A phenylalanine on one of the target's helices anchors our tour of this site, with the binder's CDR1 and CDR3 loops both resting against it. The target is the UPF0225 protein YchJ from Nitrosophilus labii, or possibly one domain of it, and the binder is a nanobody. Every structure and binding effect here is a computed estimate that experiments would have to confirm.

The target sequence: MAPDALTLMKSRYCAYATGKVHYIIKTTHPDNSDYTEDTKRWKEDIALFCKNTDFLKLTVLQFIDGKEEAYVTFSAILSSGELKEKSRFLKKDGKWLYVDGEFN

The starting nanobody: QVQLQESGGGLVQPGGSLRLSCAASGSAPLINIMGWYRQAPGKQREQVATITYGGSTDYADSVKGRFTISRDNAKNTVYLQMNSLKPEDTAVYYCNAKYIVGGFNLRDSWGQGTQVTVSS

The two are predicted to dock like this:
């Protein structure tokens, strides 16, 4: 259980880099637009992404902590290019979960 | 949101060829996987071919050796070269793109479809 949103974001990055598909699903907030109870396809999609992508570098640019809502802005260097994102996290039942993000 | 525009469908005789194209536009940082799916009347949509950003491909058994998928990453465009067409290839062909949105989540976008009809 991640103690804050920054730790959660880093753990999700590592999970993608090592193909830990169940962890990605477990740490996704129900308000995420891709959330689904039918996890078979969701797992297959995550697994396909992980298999075909190398995760090369993660740089945290900003962390805005909060009691129930938090934001982490990062840059990730992938085999397919650079992804910059401001990620939003919400606390649900004492657990930080990923909700959504915006691109830069 | 990624928008997809298909082209290249039509009527062709058995044994003929068609080339489908699908261009992606809109706001997404990375389009990781593009592909083609098809749906014949009364049947479920099925995968035909997919291709990753790095060029790895996957094909349905029914089209192996006859269809070739390729992509142009600079244009965000995927192509399906369809050779030795058979009546059972008749279907609406849909383009699909899987792209990263927040937190490395994949999202699907689908085209509106293009009709391919293989008939004498």
């Amino acid at each position: 259980m991640a103690p804050d949103a920054l730790t959660l974001m880093k753990s999700r990055y590592c999970a993608y880099a090592t193909g830990k598909v169940h962890y990605i699903i477990k740490t996704t907030h129900p308000d995420n637009s891709d959330y689904t109870e039918d996890t078979k396809r969701w797992k297959e999609d995550i697994a396909l992404f992980c298999k075909n992508t190398d995760f090369l570098k993660l740089t945290v640019l900003q962390f805005i902590d909060g009691k129930e809502e938090a934001y982490v802005t990062f840059s990730a260097i992938l085999s397919s290019g650079e992804l910059k994102e401001k990620s939003r996290f919400l606390k649900k039942d004492g657990k930080w979960l990923y909700v959504d993000g915006e691109f830069n | 949101q990624v928008q997809l525009q298909e082209s290249g469908g039509g009527l062709v005789q058995p044994g003929g060829s068609l080339r489908l194209s699908c261009a992606a536009s809109g706001s997404a940082p990375l389009i990781n996987i593009m592909g083609w799916y098809r749906q014949a009347p009364g049947k479920q949509r099925e995968q035909v071919a997919t291709i990753t950003y790095g060029g790895s491909t996957d094909y349905a058994d029914s089209v192996k050796g006859r269809f070739t998928i390729s992509r142009d990453n600079a244009k965000n465009t995927v192509y399906l070269q369809m050779n030795s067409l058979k009546p059972e290839d008749t279907a609406v062909y849909y383009c699909n793109a899987k792209y990263i949105v927040g937190g490395f989540n994949l999202r699907d976008s689908w085209g509106q479809g293009t009709q391919v009809t293989v008939s004498s």

Numbering runs sequentially along each chain, with no antibody scheme. Each candidate mutates the best binder so far, the parent, and is compared with it.

## Candidate 1: G102S

We begin in CDR3, where the backbone of Gly102 hydrogen-bonds to the target's Tyr98. With G102S, the nanobody is predicted to bind more tightly. The serine lies against the target's Glu85, Gly101 and Phe103 and hydrogen-bonds to the backbone of Gly101. A small polar side chain seems to suit these strands, although CDR1 loses some contacts. This is our new parent.

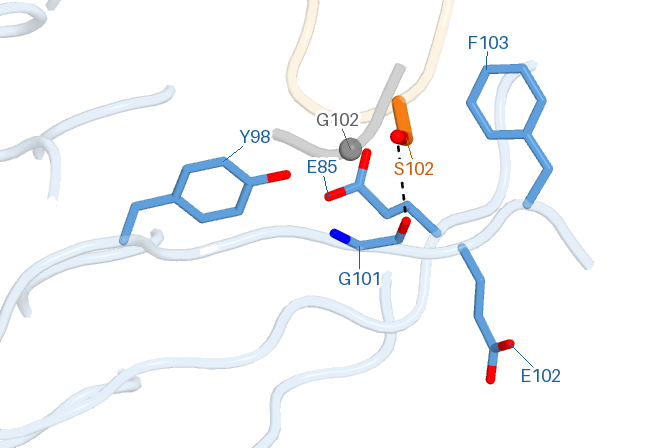
G102S, with the old residue gray, the new one orange, and the target's Glu85, Tyr98, Gly101 and Phe103 blue. Each close-up shows one of several predicted models, with close polar atoms joined by dashes; only those that persist from model to model count as bonds in the text.

## Candidate 2: D108R

D108R reverses the charge of CDR3's Asp108, which has no steady partner in this parent. Predicted binding is far weaker, and no reliable pose emerges. The target's Arg41, which paired with this aspartate in the starting design, may repel an arginine.

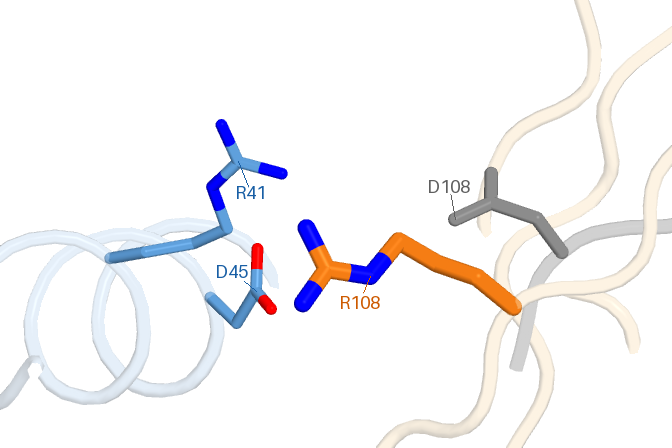
D108R beside the target's Arg41 and Asp45.

## Candidate 3: L106V

Leu106 in CDR3 rests against the target's helical Leu48 and Phe49, and L106V shortens it. This candidate is predicted to bind more weakly. Valine keeps Phe49 but loses Leu48, so leucine's extra reach probably helps cover the greasy helix surface.

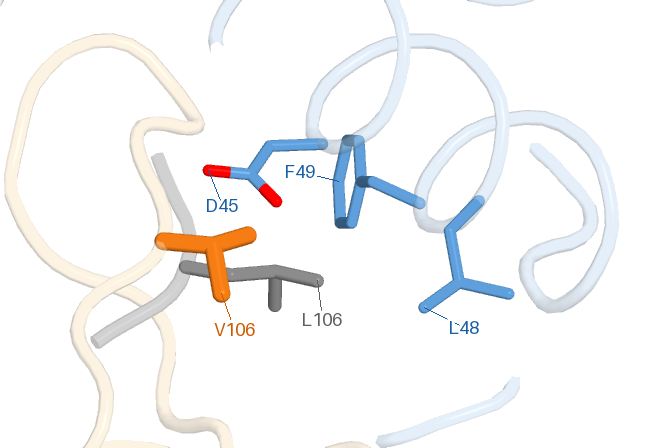
L106V with the target's Asp45, Leu48 and Phe49.

## Candidate 4: G54R and D108R

Now G54R in CDR2 joins D108R, at two positions without steady target contacts. The prediction is weaker binding. Arg54 forms a salt bridge with the target's Asp54 and touches Ser79, while Arg108 pairs with the target's Asp45 but sits near its positive Arg41. The loss is smaller than with D108R alone, so Arg54 may partly compensate.

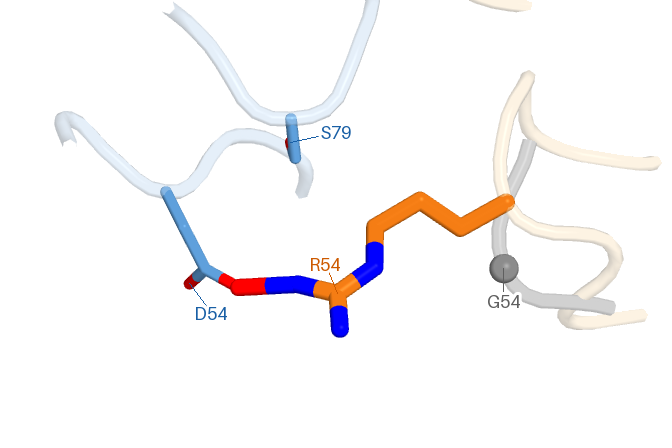
G54R near the target's Asp54 and Ser79.

## Candidate 5: N32R, V101L and F104L

N32R replaces a CDR1 asparagine that hydrogen-bonds to the target's Thr53. In CDR3, V101L enlarges a valine that grazes the target's Phe103, and F104L shrinks a ring nestled in a target pocket lined by Tyr13, Tyr16, Phe49, Phe55, Phe74, Ala76, Leu78 and Leu83. Together they are predicted to bind much more weakly. The complex cannot be modelled with confidence; leucine may underfill the pocket, but any of the three could be responsible.

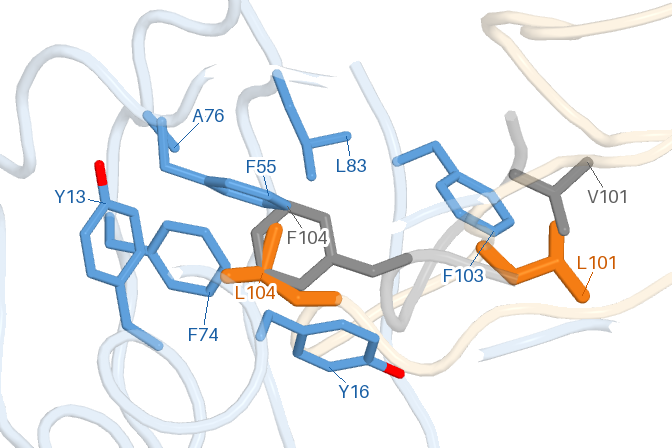
F104L and V101L, with target residues including Tyr16, Phe74, Leu83 and Phe103.

## Candidate 6: L30N, G103K and F104L

Here F104L comes with L30N, at a CDR1 leucine touching the target's Gly81 and Leu83, and G103K, at a CDR3 glycine whose backbone hydrogen-bonds to the target's Tyr16, Glu85 and Tyr98. Binding is predicted to be far weaker, with no dependable pose. Lysine may crowd a turn that fits closely as glycine, though the loss of hydrophobic surface elsewhere could matter as much.

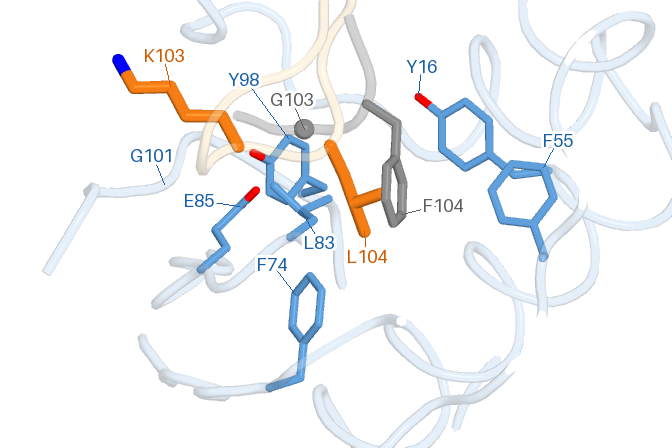
F104L and G103K among the target's Tyr16, Phe74, Glu85 and Tyr98.

## Candidate 7: D108N

D108N keeps the shape of the unpartnered Asp108 and removes its charge. The result is predicted to bind more weakly, even though the asparagine hydrogen-bonds to the target's Asp45. Taken with D108R, this suggests that a negative charge near the target's Arg41 helps even without a steady salt bridge.

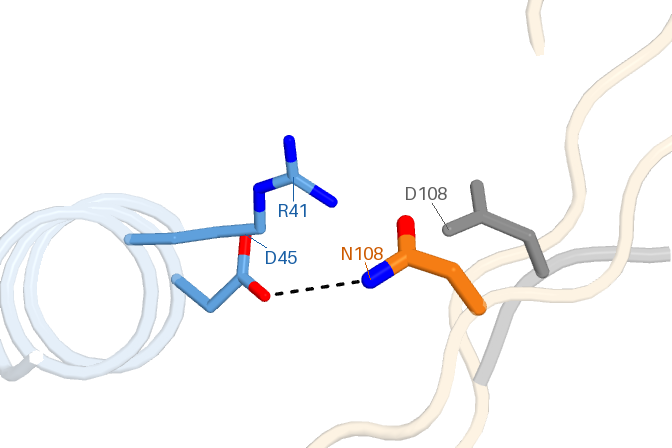
D108N between the target's Arg41 and Asp45.

## Candidate 8: I33V

I33V trims a methyl group from CDR1's Ile33, which touches the target's Leu48 and Asn52. Predicted binding is essentially unchanged. Valine keeps Asn52 and gives up Leu48, a contact that appears to contribute little from this position. The parent stays as it is.

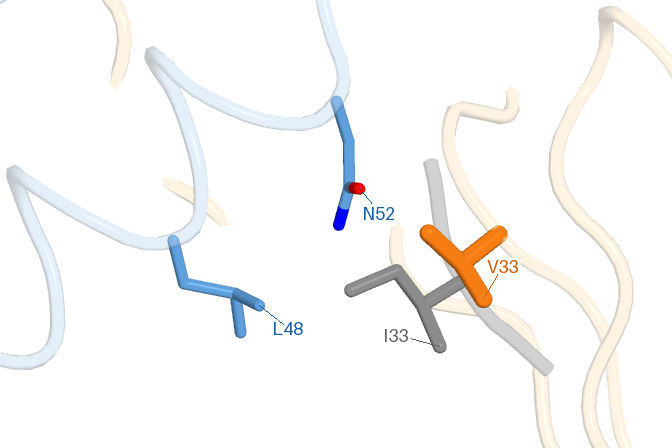
I33V against the target's Leu48 and Asn52.

## Candidate 9: L30V, I100T and R107E

L30V shortens the leucine beside the target's Gly81 and Leu83. In CDR3, I100T adds polarity against the target's Phe49, and R107E reverses a charge paired with the target's Asp34. We get a prediction of much weaker binding and no trustworthy pose. Glutamate facing aspartate is one plausible cause and reduced hydrophobic contact another; we cannot separate them.

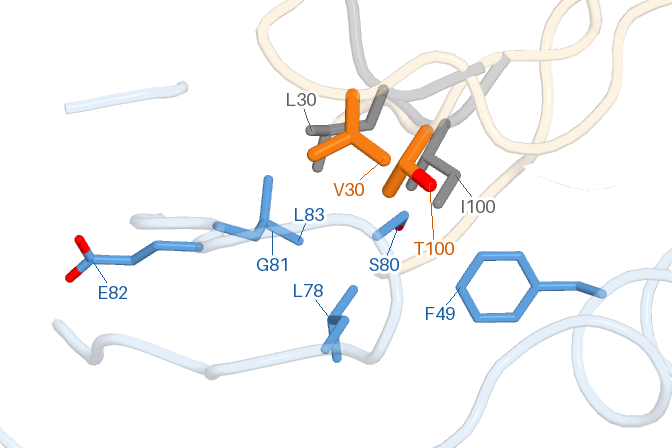
I100T and L30V near the target's Phe49, Gly81 and Leu83.

## Candidate 10: S102K, F104W and R107K

All three mutations fall in CDR3: S102K at the serine bonded to the target's Gly101, F104W in the pocket, and R107K at the salt bridge to the target's Asp34. The trio is predicted to bind more weakly. Tryptophan touches the same pocket residues, and Lys107 preserves the bridge. Lys102 lies along the target's Gly101 and Glu102 but lacks serine's hydrogen bond, a possible though unisolated cause.

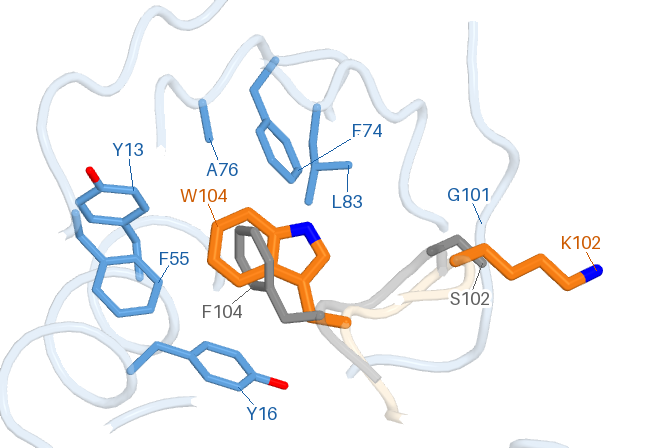
F104W and S102K, with the target's Tyr13, Tyr16, Phe74 and Gly101.

## Candidate 11: T52L and D108R

T52L enlarges a CDR2 threonine that touches the target's Asn52, while D108R again replaces the unpartnered aspartate. This pair is predicted to bind far more weakly, and its placement is uncertain. D108R alone behaves similarly, so we learn little about the leucine.

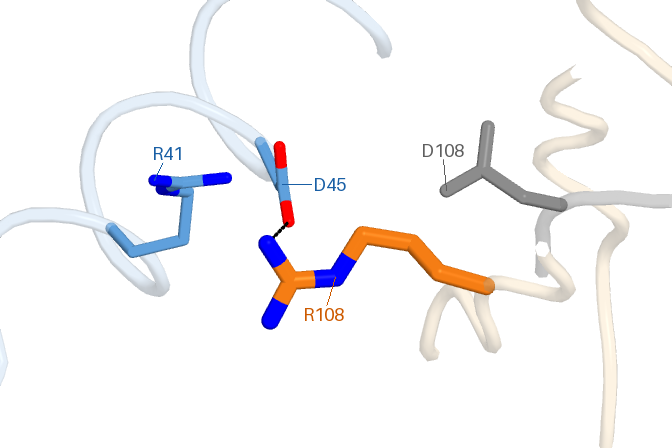
D108R in the neighbourhood of the target's Arg41 and Asp45.

## Candidate 12: I100L and N105L

I100L reshapes the side chain against the target's Phe49, and N105L replaces a CDR3 asparagine that hydrogen-bonds to the target's Asp34. Weaker binding is predicted. Leu100 still meets Phe49, whereas Leu105 touches Asp34 without bonding to it. The lost polar pairing is a reasonable suspect, though the binder's Phe104 also loses touch with the target's Phe55.

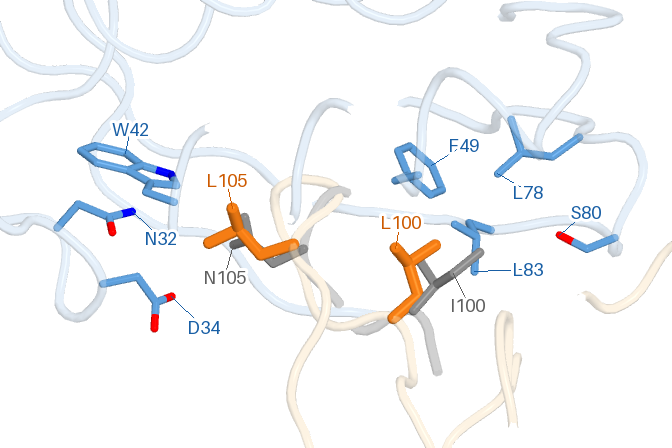
I100L and N105L, with the target's Asn32, Asp34, Phe49 and Leu83.

## Candidate 13: N32L and I33V

In CDR1, N32L replaces the asparagine bonded to the target's Thr53, and I33V trims the neighbour touching the target's Leu48 and Asn52. The candidate is predicted to bind far more tightly. Leu32 settles against the target's Phe49 and Asn52, while Val33 just brushes Leu48. Since I33V alone changes little, the gain probably comes from leucine covering the aromatic ring. Both mutations pass into the new parent.

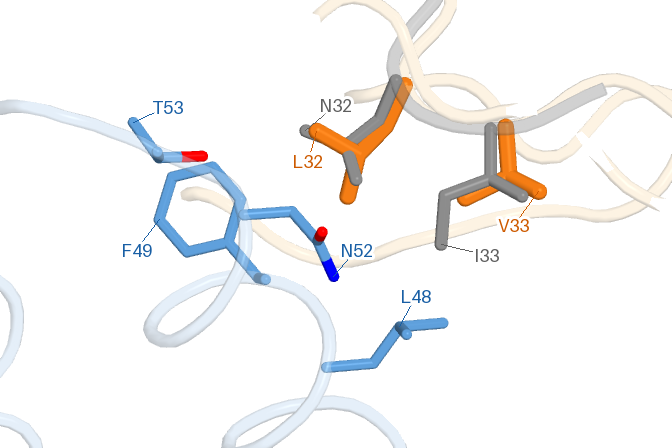
N32L and I33V along the target's Leu48, Phe49, Asn52 and Thr53.

## Candidate 14: N105L

N105L now appears alone, at the asparagine that touches and hydrogen-bonds to the target's Asp34. It is predicted to bind more weakly than the parent. Leucine keeps the contact but cannot donate that bond, supporting the idea that this acidic loop prefers a polar partner.

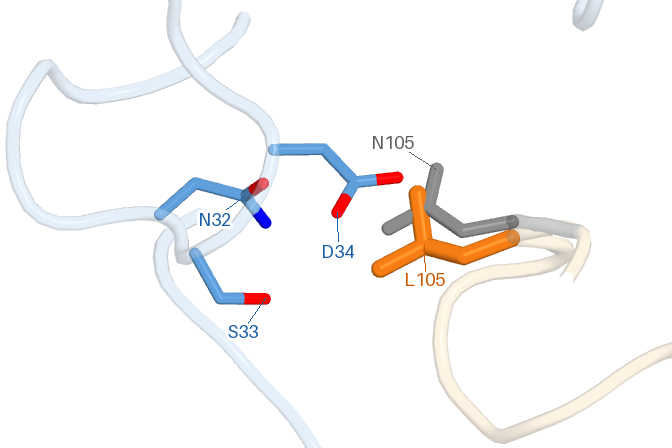
N105L facing the target's Asn32, Ser33 and Asp34.

## Candidate 15: L30W, L32I and Y53T

L30W enlarges the residue beside the target's Gly81 and Leu83, and L32I shifts the branching against the target's Phe49 and Asn52. Y53T removes a CDR2 ring lying on the target's Ser79 and Ser80. Predicted binding weakens sharply. Trp30 reaches the target's Leu83 and Phe103, but Ile32 keeps only Phe49, and Thr53 has no steady partner. These losses may add up, along with contacts shed by CDR3.

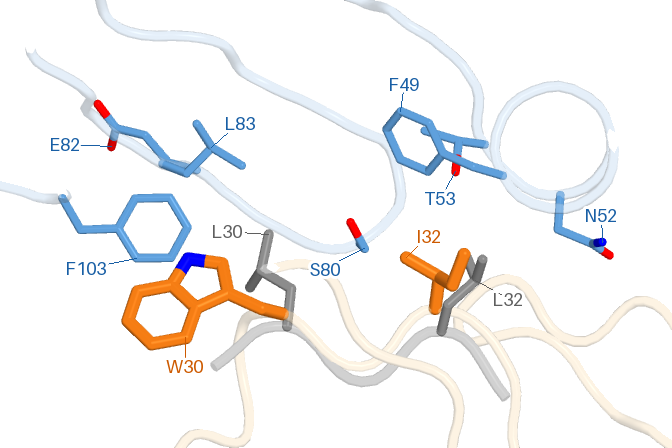
L30W and L32I, with the target's Phe49, Asn52, Leu83 and Phe103.

## Candidate 16: T52L and D108R

T52L and D108R return on the current parent, where Thr52 touches the target's Asn52 and Asp108 now forms a salt bridge with the target's Arg41. They are predicted to bind more weakly. Leu52 retains its contact, and Arg108 pairs with the target's Asp45 but presses against Arg41. Trading attraction for repulsion there is the likely cost.

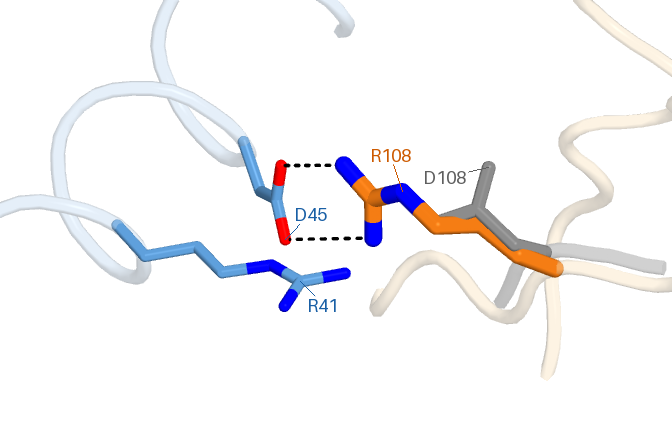
D108R next to the target's Arg41 and Asp45.

## Candidate 17: L32Y, T52A and F104E

L32Y puts a ring where leucine meets the target's Phe49 and Asn52, and T52A shrinks the threonine beside that same Asn52. F104E gives a negative charge to the residue among the target's Tyr13, Tyr16, Phe49, Phe74 and Leu83. This combination is predicted to bind more tightly, and all three mutations are kept.

Tyr32 holds Phe49, and Ala52 still touches Asn52. Glu104 exchanges the hydrophobic contacts for a salt bridge with the target's Arg12, a hydrogen bond to Tyr16 and a backbone bond to Tyr98. These polar partners may offset the nearby negative Glu85 of the target and the binder's lost Ser102 hydrogen bond, but no single mutation can be credited.

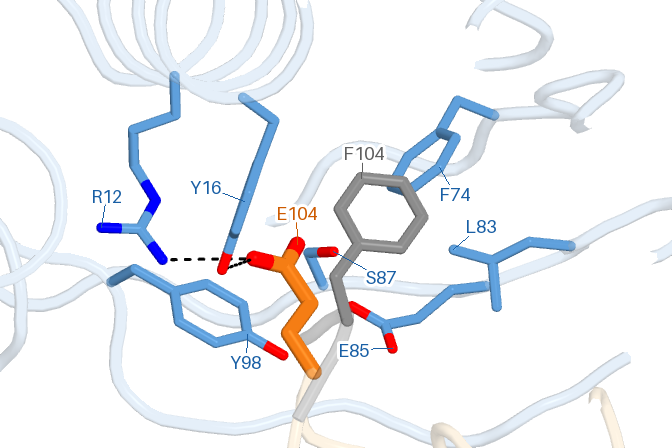
F104E among the target's Arg12, Tyr16, Glu85 and Tyr98.

## The resulting design

The best design is candidate 17: QVQLQESGGGLVQPGGSLRLSCAASGSAPLIYVMGWYRQAPGKQREQVATIAYGGSTDYADSVKGRFTISRDNAKNTVYLQMNSLKPEDTAVYYCNAKYIVSGENLRDSWGQGTQVTVSS

It differs from the start by N32Y, I33V, T52A, G102S and F104E, and is predicted to bind far more tightly, with a confidently modelled interface.

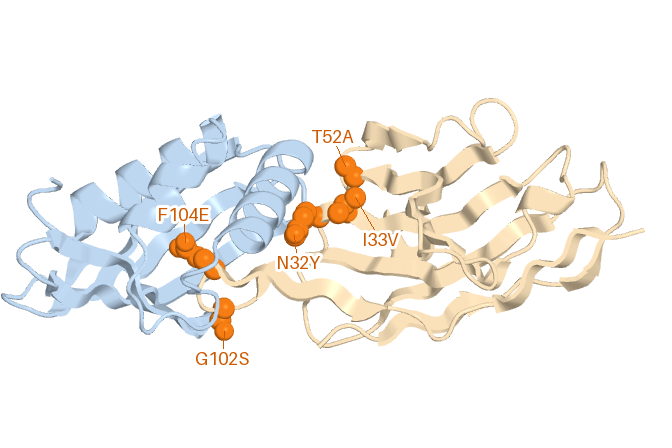
The final complex, with the target pale blue, the binder pale orange and the side chains that differ from the start as orange spheres.

So what does this target want? The predictions favor hydrophobic cover for its Phe49, from leucine or tyrosine at binder position 32, supported by Ile100 and Leu106. Small side chains are tolerated at binder positions 33 and 52, while Leu30 and Tyr53 stay against the target's stretch from Ser79 to Leu83.

Elsewhere the predictions favor polar matching. The binder's Ser102 and Gly103 fit closely against the target's strands, and its Asn105 and Arg107 supply a hydrogen bond and a positive charge to the target's Asp34. Binder position 104 can fill the pocket with phenylalanine or, alongside Tyr32 and Ala52, reach the target's Arg12 with glutamate.

The changes to avoid, by these predictions, are shortening the binder's Leu106, making its position 105 hydrophobic, and neutralizing or reversing the charge of its Asp108 near the target's Arg41.